# Editing a minibinder against a DUF2958 domain

A tryptophan on a β-strand marks this site on a DUF2958 domain-containing protein from Acidobacteriota. Around it lie a second tryptophan, several hydrophobic side chains and a scattering of acidic ones.

Target sequence: MPVRDIFPNGVRQSLPPLHSQEGLSDPIVHLKFFTRDADWSWYVTEGSPKGDDFVFFGFVVGLEEEWGHFSLSELTEARGPSGFPIERDLHFKPDRFSRVMAEHRLNAQLEE

Starting minibinder, 76 residues: ESLEEWVERNIDSETFARRFGRYLVPGPARRLLLAAARGDEAARERVLRILERLSPAQRRDVERIRARYEAEEAAQ

Modelled complex:
């Protein structure tokens, strides 16, 4: 399956720059990326261009959960454990991190 | 060879950290593995703790990633 544009210009322009929510206890999550074949999610709060690439900052749910940076090129190249590409959640609506994570944990319980 | 034995055998290898790291979730996990390979004691302990705490589903995911990595490295 070809990798579609997971980060089009309209979405790019809506994202606050890196460091703009630094220090907030409950920042707004603007984007969600995920894999279909694992419980991997990227909850993005900020991002900025870096050279020909783009760097995000967000809360990464993988083997552990933690805040961190990652690039568009990394997301585009990466695959889930069974080889599925990373996708953007087209139904995601920006919301406070606390609400986003409450919903994330409820959904994880239902999938168990 | 168990996943734990496999990781422990390779944890000090920067080559492993760079090549296998490309199959890991983008973000802090890749940097953690590289730091462990470079002698960061806290990073090493954290990698081993993550292995200890994998859920059954996470263990299956990591085993699938290992299989993809090993298959692609053998094809090189």
């Amino acid at each position: 399956m070809p990798v579609r544009d997971i980060f089009p210009n309209g979405v790019r322009q809506s994202l606050p720059p890196l460091h703009s929510q630094e220090g907030l206890s409950d920042p707004i999550v603007h984007l969600k990326f995920f894999t279909r074949d694992a419980d991997w999610s990227w909850y993005v709060t900020e991002g900025s261009p870096k050279g020909d690439d783009f760097v995000f900052f967000g809360f990464v749910v993988g083997l552990e959960e933690e805040w961190g940076h990652f690039s568009l090129s990394e997301l585009t190249e990466a695959r889930g454990p069974s080889g599925f590409p990373i996708e953007r959640d087209l139904h995601f609506k920006p919301d406070r991190f606390s609400r986003v994570m409450a919903e994330h944990r409820l959904n994880a319980q239902l999938e168990e | 060879e168990s996943l734990e034995e496999w990781v422990e055998r390779n944890i000090d290898s920067e080559t492993f950290a760079r090549r296998f790291g490309r199959y890991l979730v983008p973000g802090p996990a890749r940097r953690l593995l590289l730091a462990a390979a470079r002698g960061d004691e806290a990073a090493r302990e954290r990698v081993l703790r993550i292995l200890e705490r994998l859920s059954p589903a996470q263990r299956r995911d990591v085993e699938r990633i290992r299989a993809r990595y090993e298959a692609e490295e053998a094809a090189q």

The strand tryptophan is target Trp42, and its companion is Trp40. Initially, a binder loop carrying Val25 and Pro26 lies against them, while helices 3, 4 and 5 cover the surrounding surface. Every structure and outcome here is a model's prediction, and none is a laboratory measurement. Each mutant is made from and compared with the best design so far, called the reference.

## Proline 28 to lysine, isoleucine 50 to tyrosine

Binder Pro28, in helix 3, rests against target Val60 and Glu66, and Ile50, in helix 4, meets target Leu63 and Glu64. The predicted effect of the pair on binding is strongly unfavorable. No reliable complex emerges. Both replacements are larger and may crowd the interface, but their effects cannot be separated.

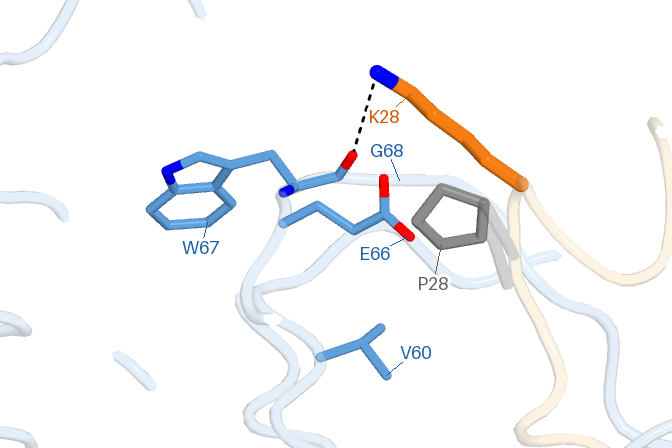
Proline 28 to lysine near target Val60 and Glu66, with the old side chain gray, the new one orange and target residues blue. Here and below, any dashes link polar atoms that lie close in one sampled model; the discussion ignores those that don't recur across predictions.

## Arginine 46 to phenylalanine

Binder Arg46, in helix 4, forms salt bridges with target Glu64 and Glu66. Set against the reference, this mutant is predicted to bind far more weakly. It has no dependable docking position, probably because an uncharged ring cannot compensate the neighboring carboxylates.

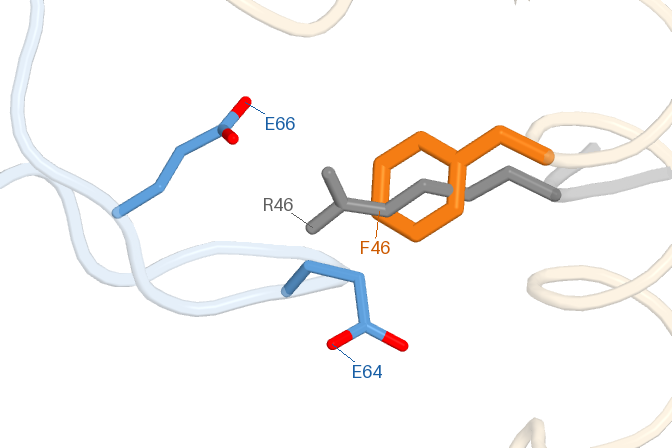
Arginine 46 to phenylalanine beside target Glu64 and Glu66.

## Proline 26 to serine

Binder Pro26 hydrogen-bonds through its backbone to target Trp42 and nestles among that residue, Glu74, Leu75, Ala78 and Ile86. The edit makes modelled binding much weaker. Serine only grazes target Trp42 and Val60, and binder Pro28 loses target Val60. Proline probably both fills this largely hydrophobic niche and stiffens the loop for the hydrogen bond.

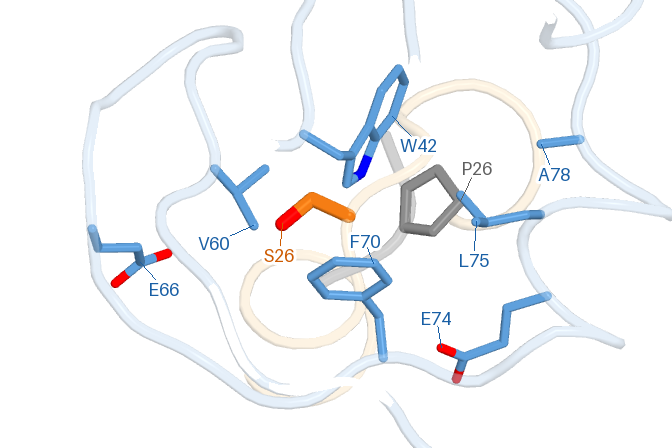
Proline 26 to serine among target Trp42, Glu74, Leu75 and Ala78.

## Aspartate 61 to tyrosine

Binder Asp61, in helix 5, leans on target Pro81. The computed call is strongly unfavorable. The mutant cannot be placed with confidence, so no contacts explain the result, though the ring may be hard to accommodate in this particular design.

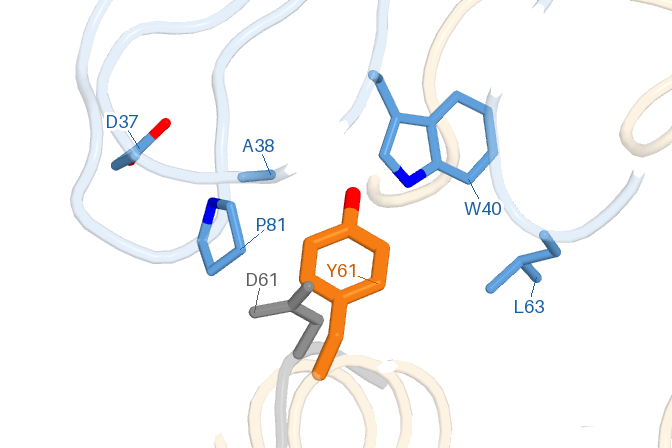
Aspartate 61 to tyrosine near target Trp40 and Pro81.

## Isoleucine 50 to alanine, arginine 68 to glutamate

Binder Ile50 lies against target Leu63 and Glu64, while Arg68, in helix 5, hydrogen-bonds to the backbone of target Gly80. This mutant is expected to be a far weaker binder than the reference. Its placement is uncertain. Alanine offers less hydrophobic surface and glutamate cannot donate that hydrogen bond, so either could be responsible.

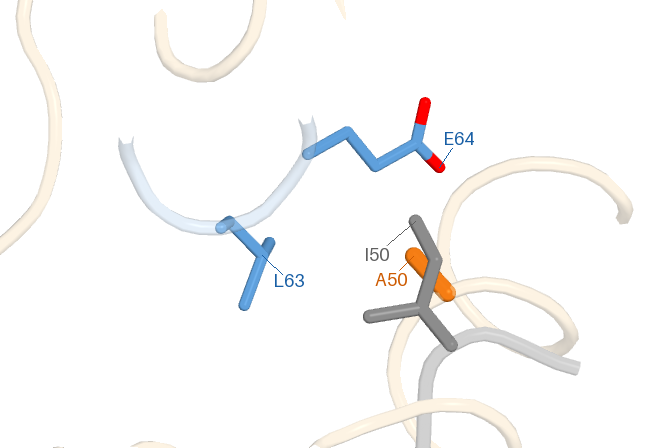
Isoleucine 50 to alanine beside target Leu63 and Glu64.

## Valine 25 to glutamate, aspartate 61 to tyrosine

Binder Val25 touches target Trp40 and Trp42, and Asp61 touches target Pro81. Together, the edits make predicted binding stronger, and this mutant becomes the reference.

Glu25 keeps both tryptophan contacts, reaches target Gly62 and Leu63, and hydrogen-bonds to the backbone of target Leu63 and Glu64. Tyr61 lies against target Trp40 and Pro81, although binder Gln58 loses a hydrogen bond to target Leu63. Since tyrosine alone fared badly, glutamate may anchor the loop in a way that lets the ring fit. Glutamate is not tested alone, so the gain belongs to the pair.

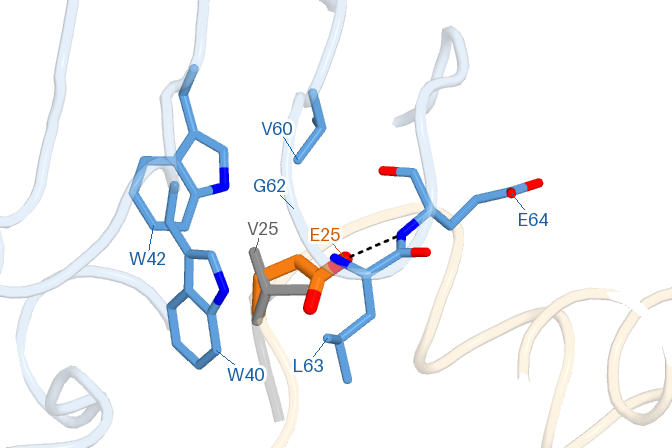
Valine 25 to glutamate near target Trp40, Trp42, Leu63 and Glu64.

## Glutamate 25 to serine, proline 28 to leucine

Binder Glu25 links the target's tryptophans to its Leu63 loop, and Pro28 sits against target Val60, Glu66, Trp67 and Gly68. The predicted effect is strongly unfavorable. No credible arrangement is found. Serine may be too short to reach the target backbone, and leucine may fit poorly against the strands.

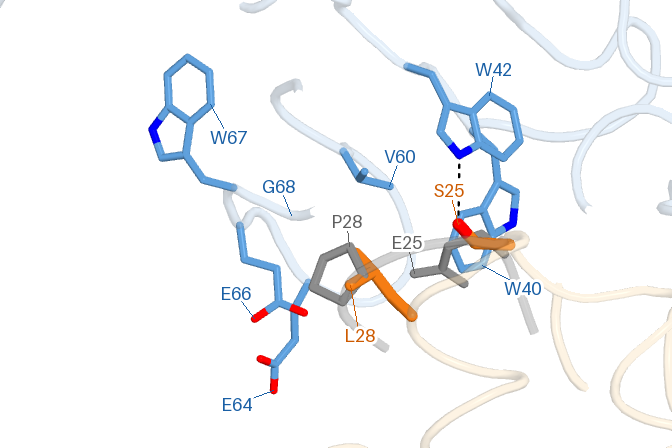
Glutamate 25 to serine and proline 28 to leucine, with target Trp40, Trp42, Val60 and Glu66.

## Isoleucine 50 to leucine

In the reference, binder Ile50 contacts target Glu64. The leucine mutant is predicted to be a roughly equivalent binder and is not carried forward. Leu50 adds target Leu63, while binder Arg31 loses its hydrogen bond to the backbone of target His69. A similarly sized aliphatic side chain seems to serve equally well.

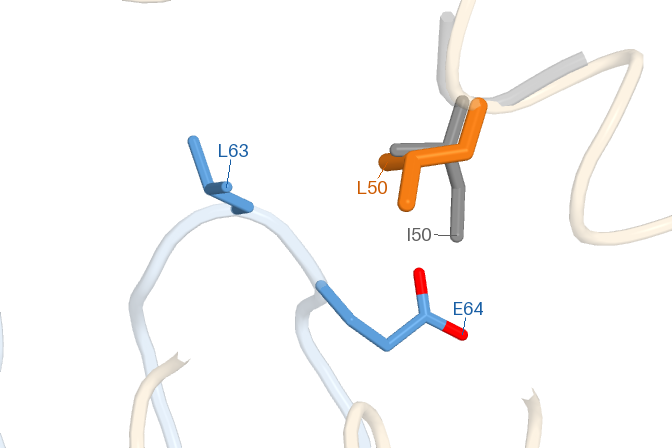
Isoleucine 50 to leucine beside target Leu63 and Glu64.

## Glycine 27 to phenylalanine, arginine 31 to methionine

Binder Gly27, in the loop, brushes target His69 and Phe70. Arg31, in helix 3, hydrogen-bonds to the backbone of target His69 and pairs with target Glu74. The edits make computed binding much weaker. The complex is left poorly defined. A ring may not fit in glycine's place, and methionine cannot reproduce arginine's polar contacts.

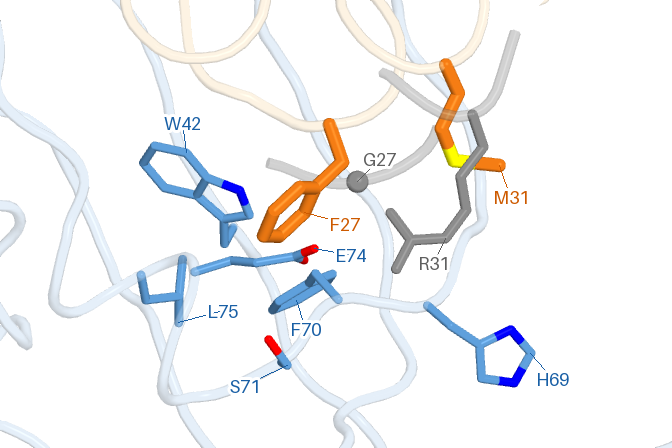
Glycine 27 to phenylalanine and arginine 31 to methionine near target His69, Phe70 and Glu74.

## Glutamate 25 to leucine

Binder Glu25 touches both target tryptophans and hydrogen-bonds to the backbone of target Leu63 and Glu64. The predicted call is unfavorable. Leu25 keeps the tryptophans and meets target Thr35 and Ile86, but the hydrogen bonds disappear, and binder Pro26 no longer rests on target Trp42. This single edit suggests that hydrophobic contact cannot fully replace the carboxylate's hold on the backbone.

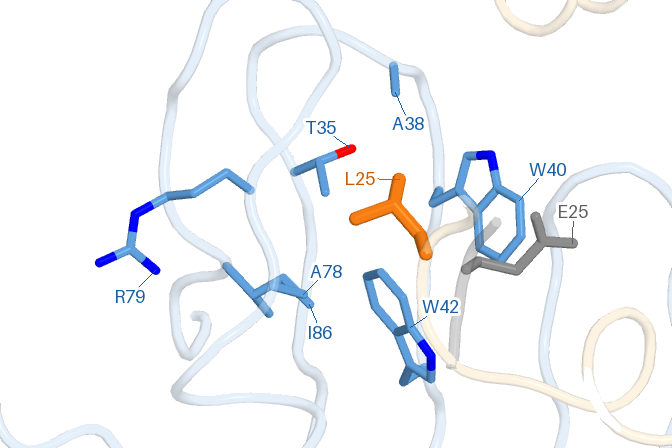
Glutamate 25 to leucine among target Thr35, Trp40, Trp42 and Ile86.

## Leucine 24 to valine, tyrosine 61 to valine

Binder Leu24, in the loop, lightly contacts target Trp40 and Leu63, while Tyr61 lies against target Trp40 and Pro81. Compared with the reference, this mutant is modelled as a far weaker binder. Val24 only skims target Trp40, and Val61 retains Pro81 alone. Losing the ring's contact with the tryptophan is a plausible cause, but shortening residue 24 may also matter.

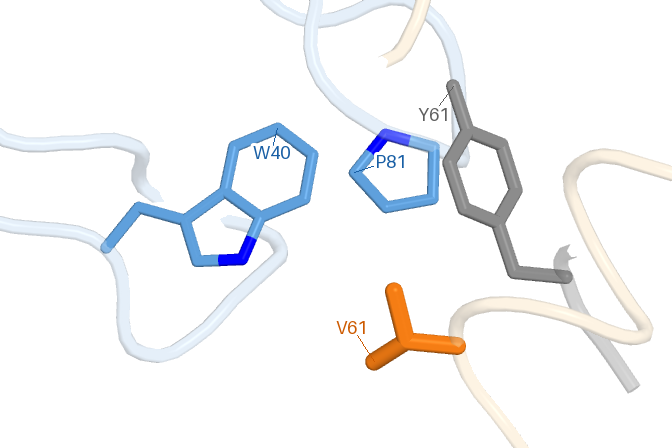
Tyrosine 61 to valine beside target Trp40 and Pro81.

## Alanine 57 to arginine

Binder Ala57, in helix 5, has no consistent contact with the target. The edit makes predicted binding stronger, and this mutant becomes the reference. Arg57 lies along target Asp39 and forms a salt bridge with it. The long, positive side chain probably helps by reaching an acidic loop residue without sacrificing an existing contact.

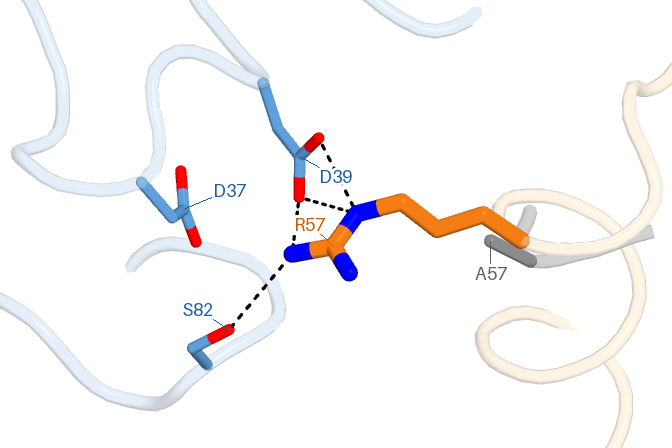
Alanine 57 to arginine near target Asp37, Asp39 and Ser82.

## Leucine 32 to arginine

Binder Leu32, in helix 3, makes only glancing contact with target Glu64. The computed effect on binding is unfavorable. Arg32 gains a salt bridge to target Glu66, but binder Pro26 loses target Glu74 and Leu75, and Pro28 loses target Gly68. In this setting, the new charge pair apparently fails to offset the changes around the prolines.

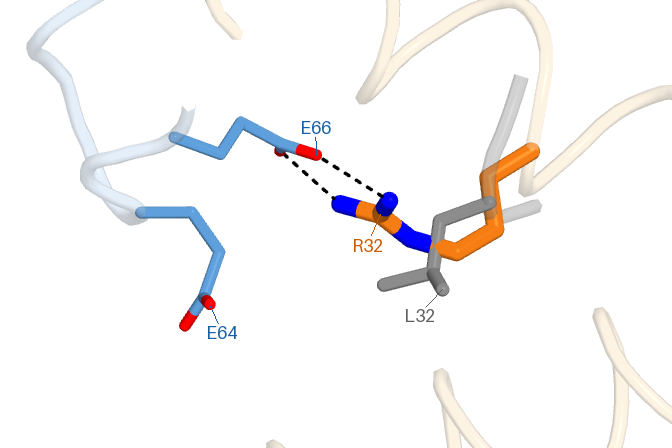
Leucine 32 to arginine beside target Glu64 and Glu66.

## Glutamate 25 to arginine, tyrosine 61 to glutamate

Binder Glu25 holds the backbone of target Leu63 and Glu64, and Tyr61 covers target Trp40 and Pro81. This mutant is predicted to bind far more weakly than the reference. It settles into no trustworthy position. Arginine cannot accept the backbone hydrogen bonds and glutamate lacks an aromatic face, so both edits are suspects.

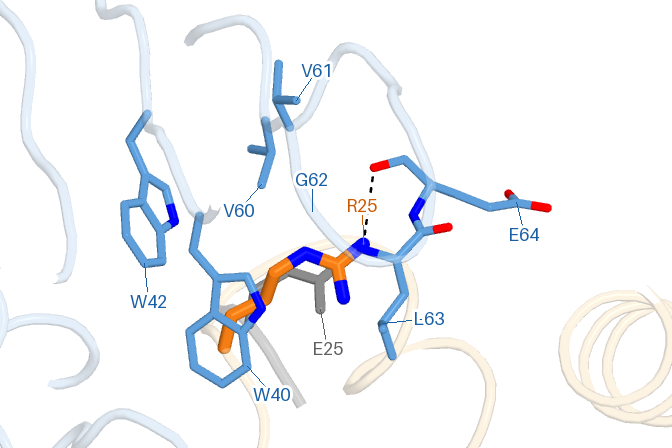
Glutamate 25 to arginine near target Trp40, Leu63 and Glu64.

## Alanine 67 to glutamate

Binder Ala67, in helix 5, has no lasting target contact. The edit leaves expected binding about the same and is not kept. Glu67 also finds no partner, presumably because it is too far from the target.

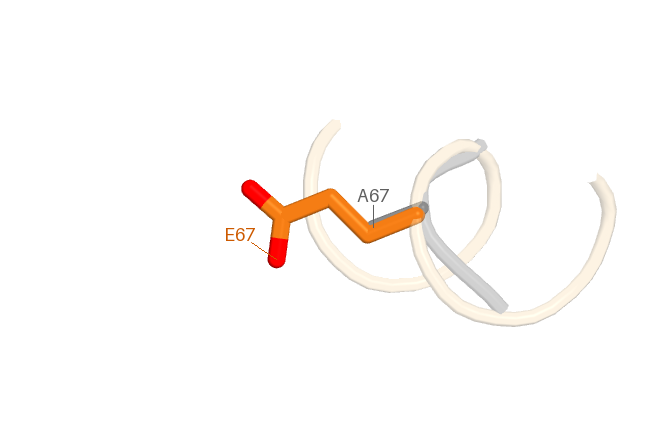
Alanine 67 to glutamate, with no target residue close enough to be drawn.

## Proline 26 to glutamate, arginine 30 to tryptophan

Binder Pro26 hydrogen-bonds to target Trp42 and sits among Glu74, Leu75 and Ala78. Arg30, in helix 3, only grazes target Glu74 and Ala78. The predicted call is strongly unfavorable. No convincing complex results. A carboxylate probably suits the proline's niche poorly, and the bulky tryptophan may add trouble of its own.

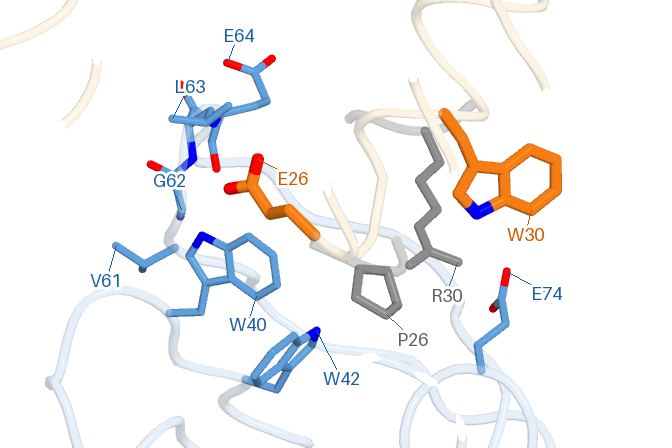
Proline 26 to glutamate and arginine 30 to tryptophan, laid onto the earlier design's pose, with target Trp40, Trp42 and Glu74.

## Arginine 30 to phenylalanine

Binder Arg30 formed a salt bridge with target Glu74 in the starting design but now contacts it and Ala78 only faintly. Against the reference, this mutant is computed to be a much weaker binder. Its docking is unresolved. Such slight contacts do not explain so large a loss, though nearby positive charge may matter, or a ring may disturb the helix.

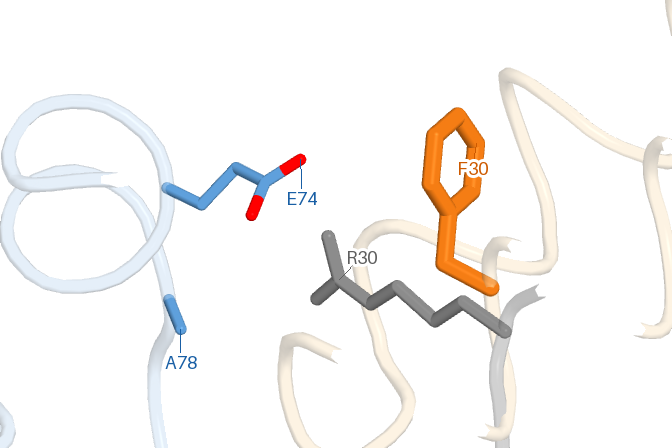
Arginine 30 to phenylalanine near target Glu74 and Ala78.

## Leucine 32 to arginine, isoleucine 50 to leucine

Binder Leu32 brushes target Glu64, and Ile50 rests against the same residue. The pair leaves predicted binding essentially unchanged, and the reference stays. Arg32 bridges to target Glu64 and Glu66, and Leu50 adds target Leu63, but binder Pro26 again loses target Glu74 and Leu75. Because the arginine alone was unfavorable, Leu50 seems to offset its cost.

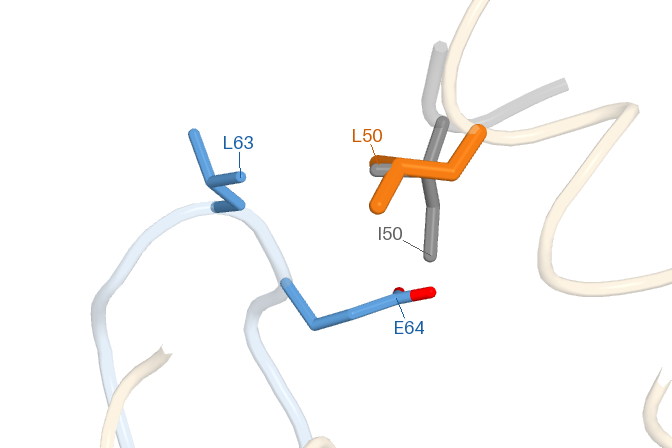
Isoleucine 50 to leucine, with target Leu63 and Glu64.

## Alanine 29 to proline, isoleucine 50 to leucine

Binder Ala29, in helix 3, is in marginal contact with target Glu64, which Ile50 also touches. The modelled effect is strongly unfavorable. Pro29 meets target Val60 and Leu50 adds target Leu63, but the binder shifts. Its Glu25 loses the hydrogen bond to target Glu64, and its Pro26 the one to target Trp42. Leu50 was tolerated earlier, so the likelier cause is a second consecutive proline distorting the backbone.

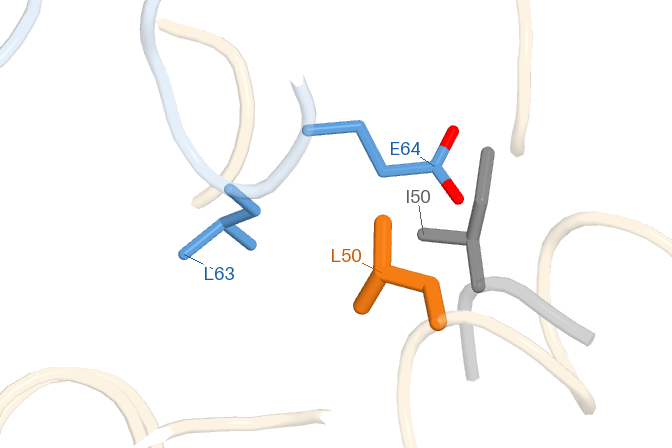
Isoleucine 50 to leucine next to target Leu63 and Glu64.

## The resulting design

The best design carries valine 25 to glutamate, alanine 57 to arginine and aspartate 61 to tyrosine. It is predicted to bind better than the start, with a confidently modelled interface.

Final sequence: ESLEEWVERNIDSETFARRFGRYLEPGPARRLLLAAARGDEAARERVLRILERLSPRQRRYVERIRARYEAEEAAQ

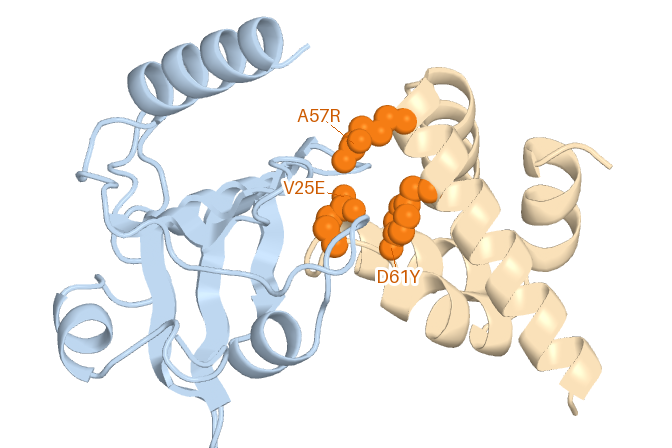
The whole final complex, with the target pale blue, the binder pale orange and side chains that differ from the start as orange spheres.

## What the predictions favor

At the center, the predictions favor a binder loop with proline at 26, fitted against target Trp42, Leu75 and Ala78, and glutamate at 25, accepting hydrogen bonds from the backbone of target Leu63 and Glu64. With that glutamate present, tyrosine at 61 suits target Trp40 and Pro81. Binder Pro28 against target Val60 and Arg31 at the backbone of target His69 look worth keeping, although neither was edited alone.

Around the edge, they favor arginine at binder positions 46 and 57, facing target Glu64 and Asp39, and isoleucine or leucine at 50. They disfavor aromatic replacements for binder Arg30 and Arg46, serine at 26, leucine at 25 and probably proline at 29. An added salt bridge, such as the one from position 32, is not enough in itself: the favored designs add contacts while keeping the central loop seated.